The target is a bacterial growth inhibitor, and the binder is a 74-residue minibinder.

Target sequence: MHENCKRGNIFYADLSPVIGSEQGGVRPVLVVQNDTGNRFSPTVIVAAITSRPKKGDLPTHVSLSRAYGLSEDSMVMLEQIRTIDKRRLKNFIGCVDDEVMDYIDEALGISVGLEEERHPDEMELCLFQTCANQFYNSPDHIIKRTDPFQQVKDDCTYCQVRRGYDYRIWNKKRKGGA

Starting binder, the first reference: DPKFDEASALISKMMELLIKRNAKNGKLSLPQLDTMFSRLELVAKIELGDGSDDYKRMMAILEAIFARKKAAAQ

A model of the two together, with the target as the first chain:
């Protein structure tokens, strides 16, 4: 029995048996349960991880890097969440960082209907890192990488000379916005 | 003024590219137009200097352009 796991940990887990389109077998899983539950509950809430065939086209998929101890480029599927007994957890693989957990939180919220897939004011553009840094200084907007592990760069929308990554931007909600 | 002309060309090209990438059926929504305006205002501040005469001139032009775009989107 695993005594302690934490939100953001990656383990191998045995997800069998399953029915239909459920993800089964021994595979990597991401712990998405809060740490109070992780400490005191005999069960844990996890999301299935699979090999990344291409960019995911679902807003509930988040790309993962091999840097987290995974053997290949992978993605976590936040529509494939499951409560399992901790005894199903096997080897520890690694832990995602806080930046990736922000994307996972958004995808999880979309999956369970707590968040919108897109913000109504959202715009997408491509930015070289230096140009993106200038946009991060805006106090009234949120700017996030569309895919934190995007591999193919495109022409920067701002400078139009250098190559960059895709970003989403939208308005920051006002504090106390009733 | 070559500094103003350079910023104007940059902003015009950015606007074209943002519309191409984000418009549905050739139109941006009113909330998207507000986001685009705010981003181009930031670019004008960076390229021309906040509070400069060139910046104020650019903002008057952008305000007129966006007033027409918002009217067309309604």
């Amino acid at each position: 029995m695993h005594e302690n796991c934490k939100r953001g940990n990656i383990f191998y887990a045995d997800l069998s048996p399953v029915i239909g389109s459920e993800q089964g077998g021994v595979r990597p899983v991401l712990v998405v349960q809060n740490d109070t539950g992780n400490r005191f509950s005999p069960t844990v809430i996890v999301a299935a991880i699979t090999s990344r065939p291409k960019k995911g086209d679902l807003p509930t998929h988040v790309s993962l890097s091999r840097a987290y101890g995974l053997s290949e480029d992978s993605m976590v599927m936040l529509e494939q969440i499951r409560t399992i007994d901790k005894r199903r957890l096997k080897n520890f693989i690694g832990c995602v960082d806080d930046e990736v957990m922000d994307y996972i939180d958004e995808a999880l919220g979309i999956s369970v209907g707590l968040e919108e897939e897109r913000h109504p004011d959202e715009m997408e553009l491509c930015l070289f890192q230096t140009c993106a840094n200038q946009f991060y200084n805006s106090p009234d907007h949120i700017i996030k990488r569309t895919d934190p592990f995007q591999q193919v760069k495109d022409d920067c929308t701002y400078c139009q000379v250098r190559r960059g990554y895709d970003y989403r931007i939208w308005n920051k909600k006002r504090k106390g916005g009733a | 003024d070559p500094k103003f002309d350079e910023a104007s060309a940059l902003i015009s090209k950015m606007m074209e590219l943002l519309i191409k990438r984000n418009a549905k059926n050739g139109k941006l929504s009113l909330p998207q137009l507000d986001t685009m305006f705010s981003r181009l205002e930031l670019v004008a501040k960076i390229e021309l200097g906040d509070g400069s005469d060139d910046y104020k001139r650019m903002m008057a032009i952008l305000e007129a352009i966006f007033a027409r775009k918002k009217a067309a989107a309604q």

Every structure, contact and change in binding described here is the output of a computational model; none has been measured.

## Mutant 1: L28D/S29V

This mutant is much less likely to bind than the reference, by the model. Both mutations sit in the loop between binder helices 1 and 2. In the reference, L28 rests against target M123, while S29 only grazes P120. The mutant has no reliably predicted pose, so its new contacts cannot be read. One plausible reason is that D28 puts a negative charge where a nonpolar side chain met methionine, but S29V is not tested separately. The reference stays.

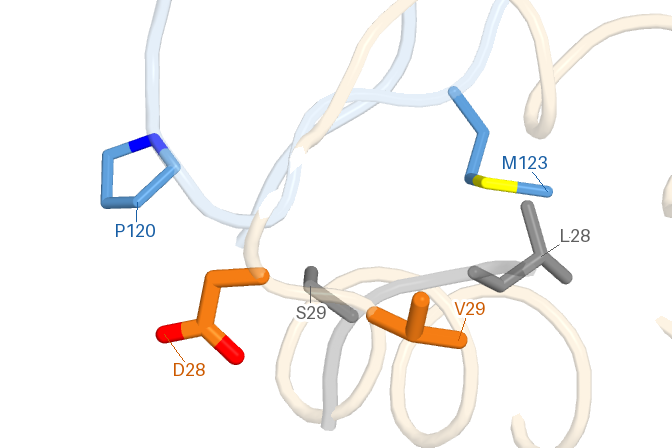
Mutant L28D/S29V laid onto the earlier pose, near target P120 and M123, with the old side chains gray, the new ones orange and the target's residues blue. These views use one predicted model apiece and draw its polar contacts as dashes; the text counts only contacts that most of the models share.

## Mutant 2: L17K/R39Y

The calculation favors this double mutant over the starting design, and it becomes the new reference. On helix 1, L17 touches target T157 and Q160; K17 keeps only T157. On helix 2, R39 lies against F135, H141 and I169 and hydrogen-bonds to H141. Y39 gives up H141 but keeps F135 and I169 and adds L125. An aromatic side chain probably suits this largely nonpolar patch, although the share owed to each mutation is unknown.

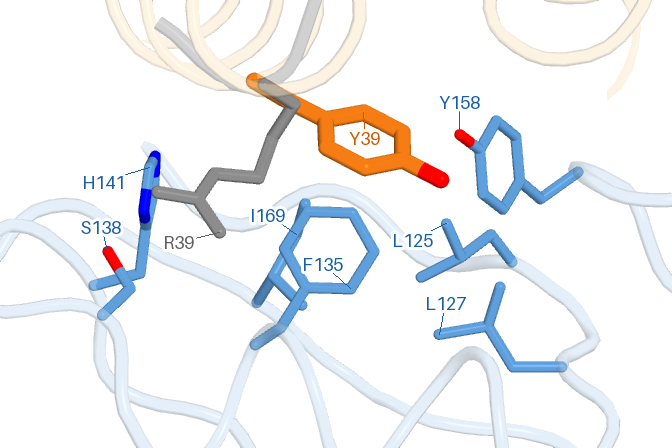
The R39Y mutation, with target residues including L125, F135, H141 and I169.

## Mutant 3: D34A/I46V

Here the prediction is essentially level with the reference, which is kept. Both residues are on helix 2. D34 has only a marginal contact with target N171, and A34 is no different. I46 lies against Q134, whereas the shorter V46 makes only light contact with Q134 and Y158. Both are modest changes in side-chain size at lightly used positions, which may be why the model is indifferent to them.

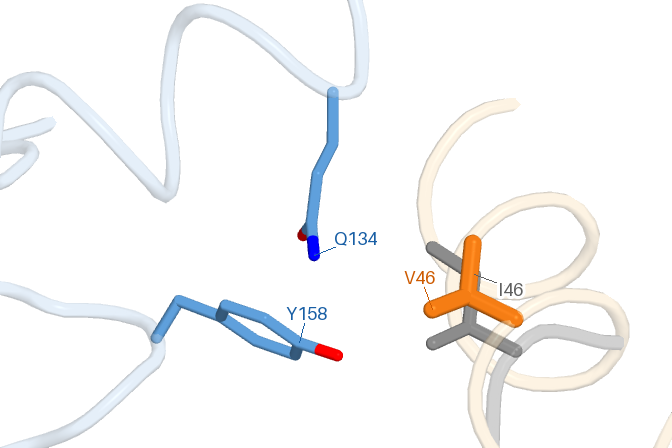
The I46V mutation beside target Q134 and Y158.

## Mutant 4: R21M/I46P

The pair ranks far lower than the reference, which is retained. R21, on helix 1, contacts target E124 and L125 and forms salt bridges with E124 and D166; methionine has no charge with which to replace them. I46 sits against Q134 from within helix 2. No dependable pose is predicted for the mutant. Proline tends to disrupt a helix, so I46P is a reasonable suspect, but the two mutations are not separated.

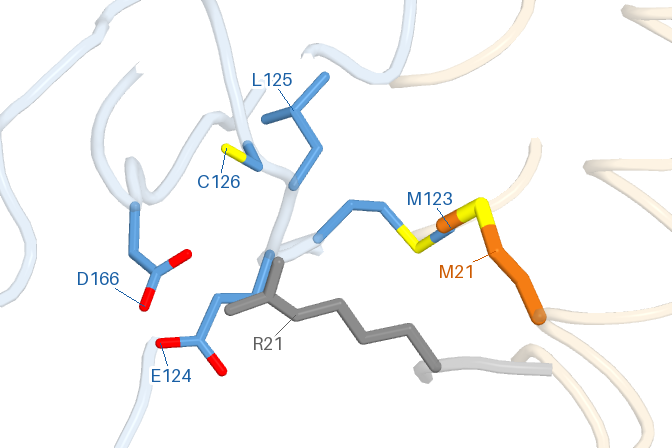
The R21M mutation laid onto the earlier pose, with target E124, L125 and D166 among the residues drawn.

## Mutant 5: R21Q/N22R

These neighboring helix 1 mutations are strongly disfavored by the calculation, and the reference is unchanged. Q21 loses the salt bridges to target E124 and D166 and keeps only faint contacts. N22 touches M123 and E124, and its side chain hydrogen-bonds to the backbone of E124; R22 retains M123 alone. Contacts from T35, M36 and Y39 on helix 2 shrink too. The larger, charged arginine apparently fails to stand in for asparagine's hydrogen bond.

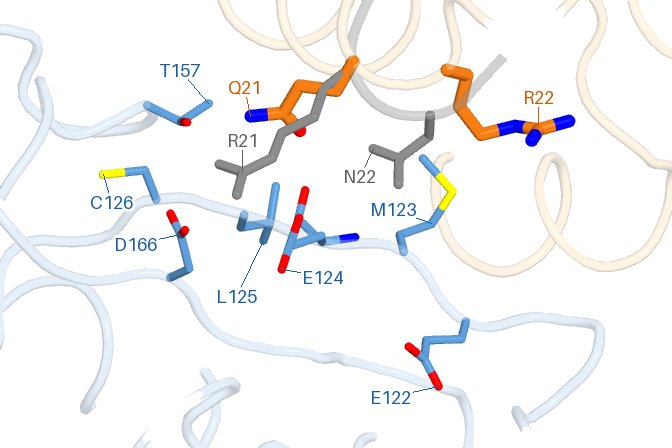
Mutations R21Q and N22R near target M123, E124, L125 and D166.

## Mutant 6: N22R/T35I

By the model, this mutant is much less likely to bind, and the reference carries on. R22 now contacts target M123 and E124 and gains a salt bridge with E124, but the hydrogen bond to that residue's backbone is gone. On helix 2, I35 still touches M123, I169 and W170, yet loses T35's hydrogen bond to the backbone of D121, since isoleucine's side chain is nonpolar. The whole pose shifts, and K13, K17 and L18 each lose a contact.

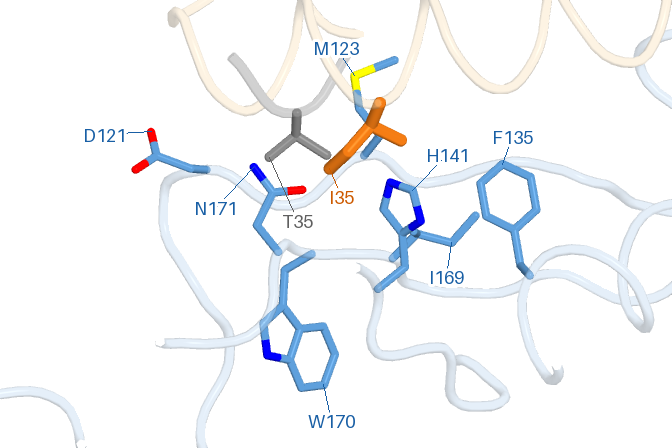
The T35I mutation, with target D121, M123, I169 and W170 among the residues drawn.

## Mutant 7: N22L/D34L

The model predicts far worse binding than for the reference, which remains in place. L22 keeps its contact with target M123 but loses E124, including the backbone hydrogen bond, which a nonpolar side chain cannot make. On helix 2, L34 touches N171 as slightly as D34 does. R21, L28 and Q32 also lose contacts, while T35 gains a hydrogen bond to N171. The loss at N22 is a likely contributor, though D34L cannot be excluded.

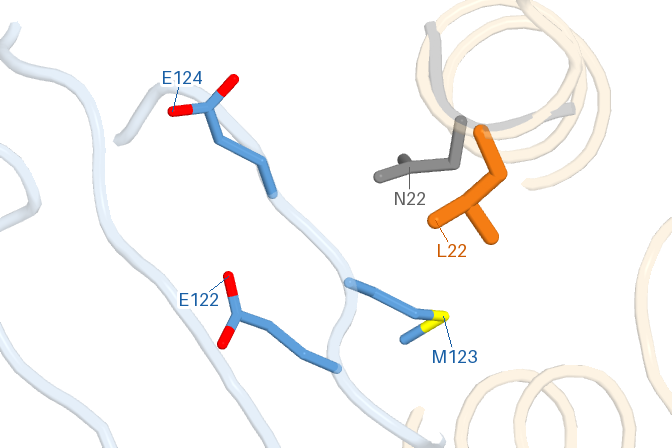
The N22L mutation beside target E122, M123 and E124.

## Mutant 8: L18V/E47G

This combination is predicted to bind worse, so the reference does not change. L18, on helix 1, fills space against target M123 and L125; the smaller V18 only brushes M123 and T157. On helix 2, E47 contacts Y158 and hydrogen-bonds to it, and G47, having no side chain, makes no lasting contact. Both sites therefore lose something, and the cost cannot be divided between them.

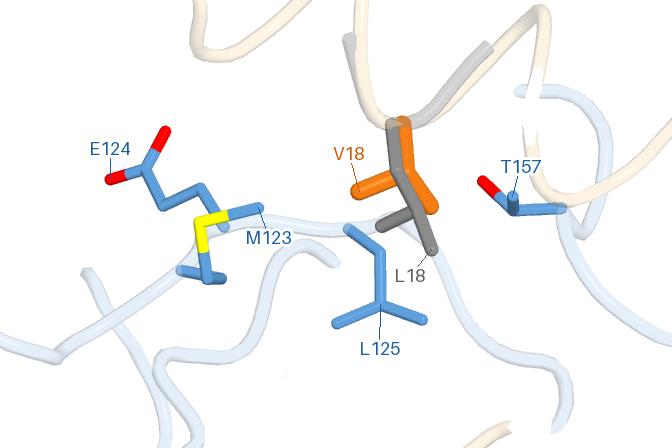
The L18V mutation near target M123, L125 and T157.

## Mutant 9: K13A/R21N

The two helix 1 mutations leave the predicted ranking about where it was, and the reference is kept. K13 lies against target Q160, which A13 only just reaches. N21 has no lasting contact at all, so the salt bridges to E124 and D166 vanish. The contacts do not explain why so visible a loss costs so little.

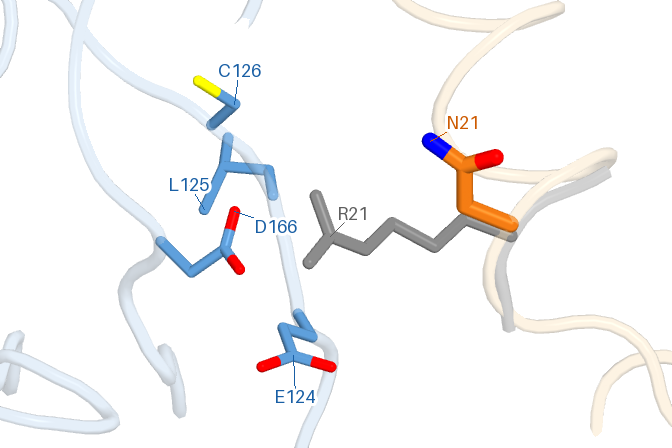
The R21N mutation, with target E124, L125, C126 and D166.

## Mutant 10: R21A/L28F

A large drop in ranking follows from this pair, and the reference stands. A21 retains only a slight contact with target E124 and none of arginine's salt bridges. F28, in the loop, still meets M123, as L28 does. Y39 loses I169. Missing charge at position 21 may contribute, but it is not a sufficient explanation, because the previous mutant also lacks it without a clear penalty.

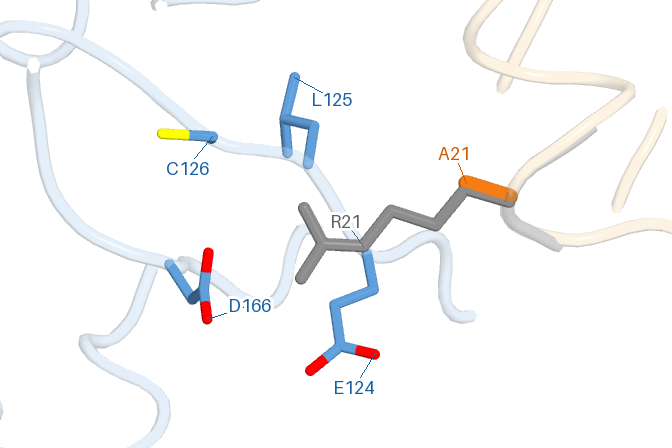
The R21A mutation, with target E124, L125, C126 and D166.

## Mutant 11: K17T/N22D

The calculation disfavors this helix 1 pair, and the reference is retained. T17 still touches target T157. D22 even keeps the contacts with M123 and E124 and the hydrogen bond to the E124 backbone. Elsewhere, M14 loses Y158 and T35 loses I169, while Y39 gains M123 and a hydrogen bond to the I169 backbone. A negative charge placed beside E124 is a plausible source of repulsion, though K17T may matter as well.

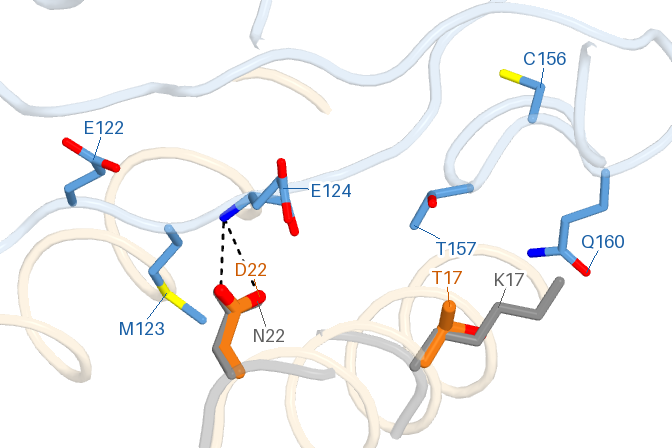
Mutations N22D and K17T, with target M123, E124 and T157 among the residues drawn.

## Mutant 12: K17Q/N22T

Compared with the reference, which is kept, this mutant ranks lower. Q17 holds on to target T157. T22 preserves the hydrogen bond to the E124 backbone and the contact with M123, but no longer rests against E124 itself. R21 exchanges its salt bridge with E124 for one with D154. Threonine's different side-chain shape may suit the site less well; the contacts do not settle the matter.

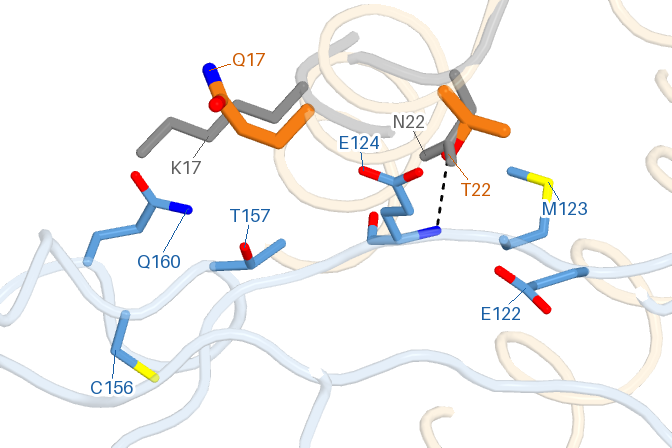
Mutations N22T and K17Q, with target M123, E124 and T157 among the residues drawn.

## Mutant 13: L10F/E47T

The model expects weaker binding from this pair, and the reference remains. F10, on helix 1, still meets target Y158 and adds Q160. On helix 2, T47 loses both the contact and the hydrogen bond that E47 makes with Y158, probably because threonine is shorter. K17 also loses T157, and L18 trades M123 for T157. A larger residue at position 10 thus brings more local contact without a better overall prediction.

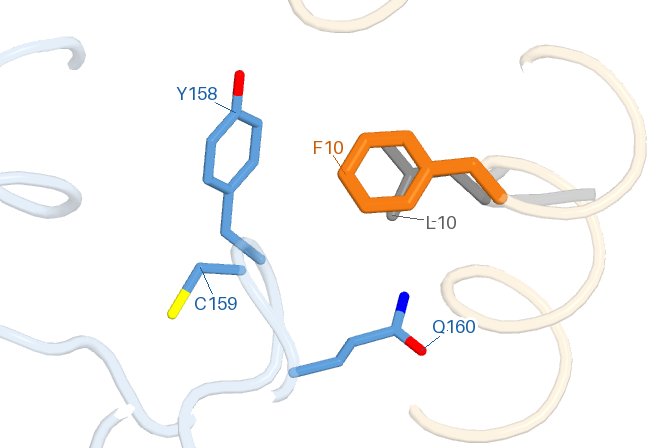
The L10F mutation beside target Y158, C159 and Q160.

## Mutant 14: L10E/R21N

Ranking falls again for this helix 1 pair, leaving the reference as it was. E10 gives up target Y158 for a faint contact with Q160, and N21 retains only a trace of R21's contact with E124. Y39 loses I169. Since R21N is tolerated alongside K13A, suspicion leans toward L10E, where a charged side chain replaces a nonpolar one, but this is not isolated.

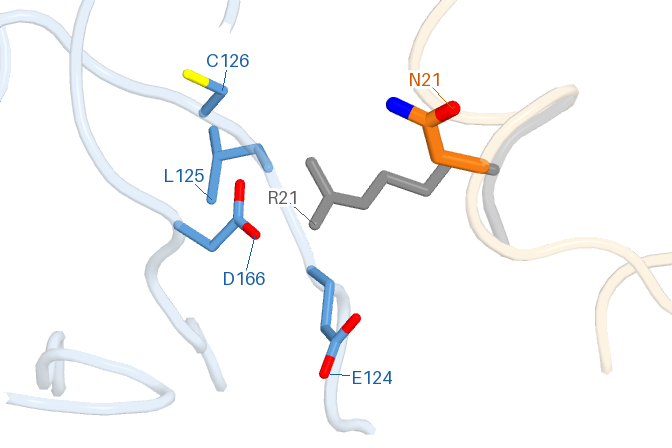
The R21N mutation, with target E124, L125, C126 and D166.

## Mutant 15: L10V/Y39I

This mutant is more likely to bind than the reference, by the model, and takes its place. V10 is smaller than L10 but still rests against target Y158. I39 keeps F135 and I169 while giving up L125. Q32 loses its hydrogen bond to the backbone of E122, evidently without outweighing the gain. Isoleucine's nonpolar side chain suits the F135 and I169 patch, though L10V may share the credit.

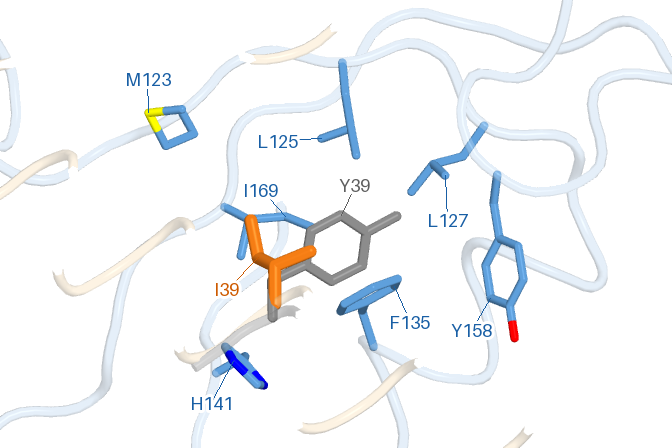
The Y39I mutation, with target L125, F135 and I169 among the residues drawn.

## Mutant 16: R21K/M36P

Predicted binding is far worse here, and the reference stays. K21 keeps the positive charge of R21 but has no lasting contact with the target, so the salt bridges to E124 and D166 are absent. P36, on helix 2, still touches M123. The hydrogen bond from the backbone of nearby S38 to H141 disappears. Proline's tendency to disturb helices is a likely factor, not a proven one.

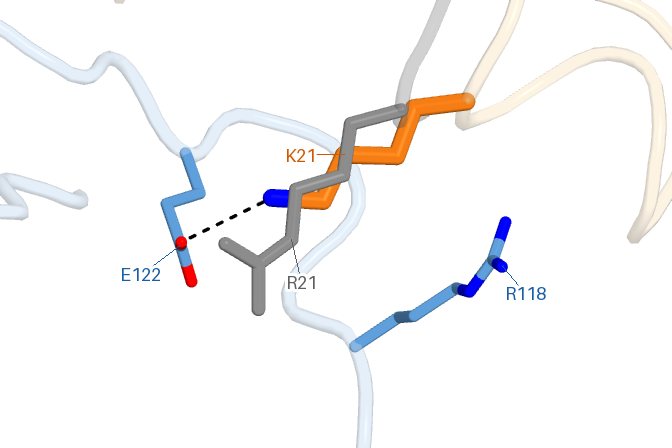
The R21K mutation with the old binder laid onto the new pose, near target R118 and E122.

## Mutant 17: L28Y/T35R

The mutant is predicted to bind worse, and the reference is not replaced. Y28 loses the loop's contact with target M123. R35 gains a great deal: a salt bridge with D121, hydrogen bonds to H141 and the backbone of D140, and contacts with H141 and N171. S38, however, loses its contact and hydrogen bonds with H141. The larger arginine may displace more than it adds, but L28Y is a confounder.

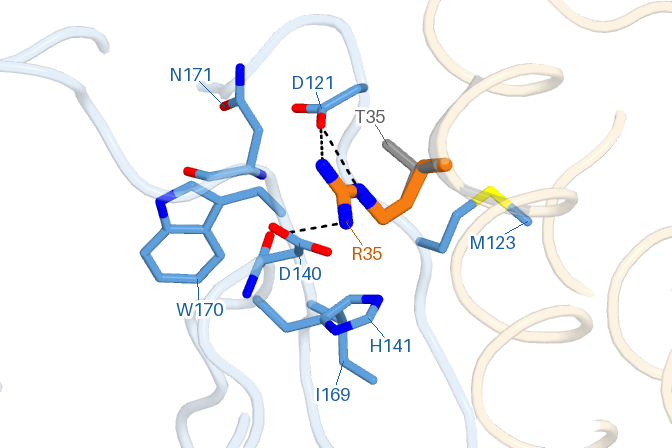
The T35R mutation, with target D121, D140, H141 and N171 among the residues drawn.

## Final design

The best design is the L10V/Y39I mutant. It differs from the starting binder by L10V, L17K and R39I, and is predicted to bind far better.

Final binder sequence: DPKFDEASAVISKMMEKLIKRNAKNGKLSLPQLDTMFSILELVAKIELGDGSDDYKRMMAILEAIFARKKAAAQ

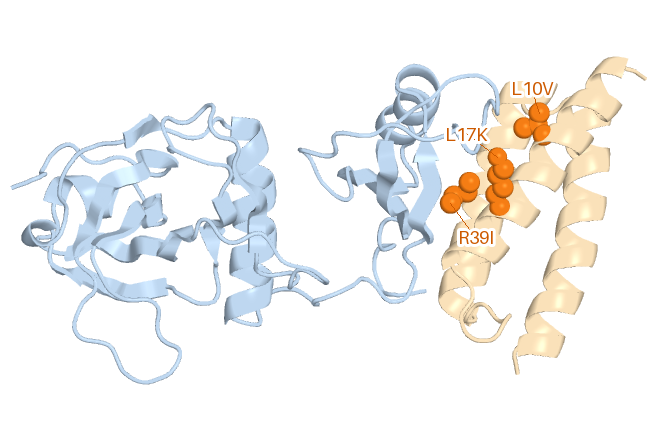
The whole final complex, with the target pale blue, the binder pale orange and the side chains that differ from the start shown as orange spheres.

## What this target wants from a binder

The predictions favor a nonpolar side chain at position 39, against target F135 and I169: tyrosine and then isoleucine appear in the two improved designs, each with a second mutation. A compact nonpolar residue such as valine suits position 10, facing Y158; glutamate and phenylalanine there occur only in weaker pairs. L18 and L28 are best left as leucine to meet M123.

Polar contacts matter alongside these. N22 should stay asparagine, since every pair that alters it ranks lower, even when its hydrogen bond to the E124 backbone survives. T35, which hydrogen-bonds to the D121 backbone, and E47, which reaches Y158, are also safest unchanged. R21 makes salt bridges with E124 and D166, yet its replacement by asparagine is tolerated once, so its importance is uncertain. Lysine at position 17 belongs to the improved designs, but its own effect is unresolved.

The predictions advise against proline within helix 2, at positions 36 and 46, and against acidic residues at positions 10, 22 and 28. Positions 13, 34 and 46 accept some trimming. As nearly all this evidence comes from paired mutations, these are preferences to test singly, not rules.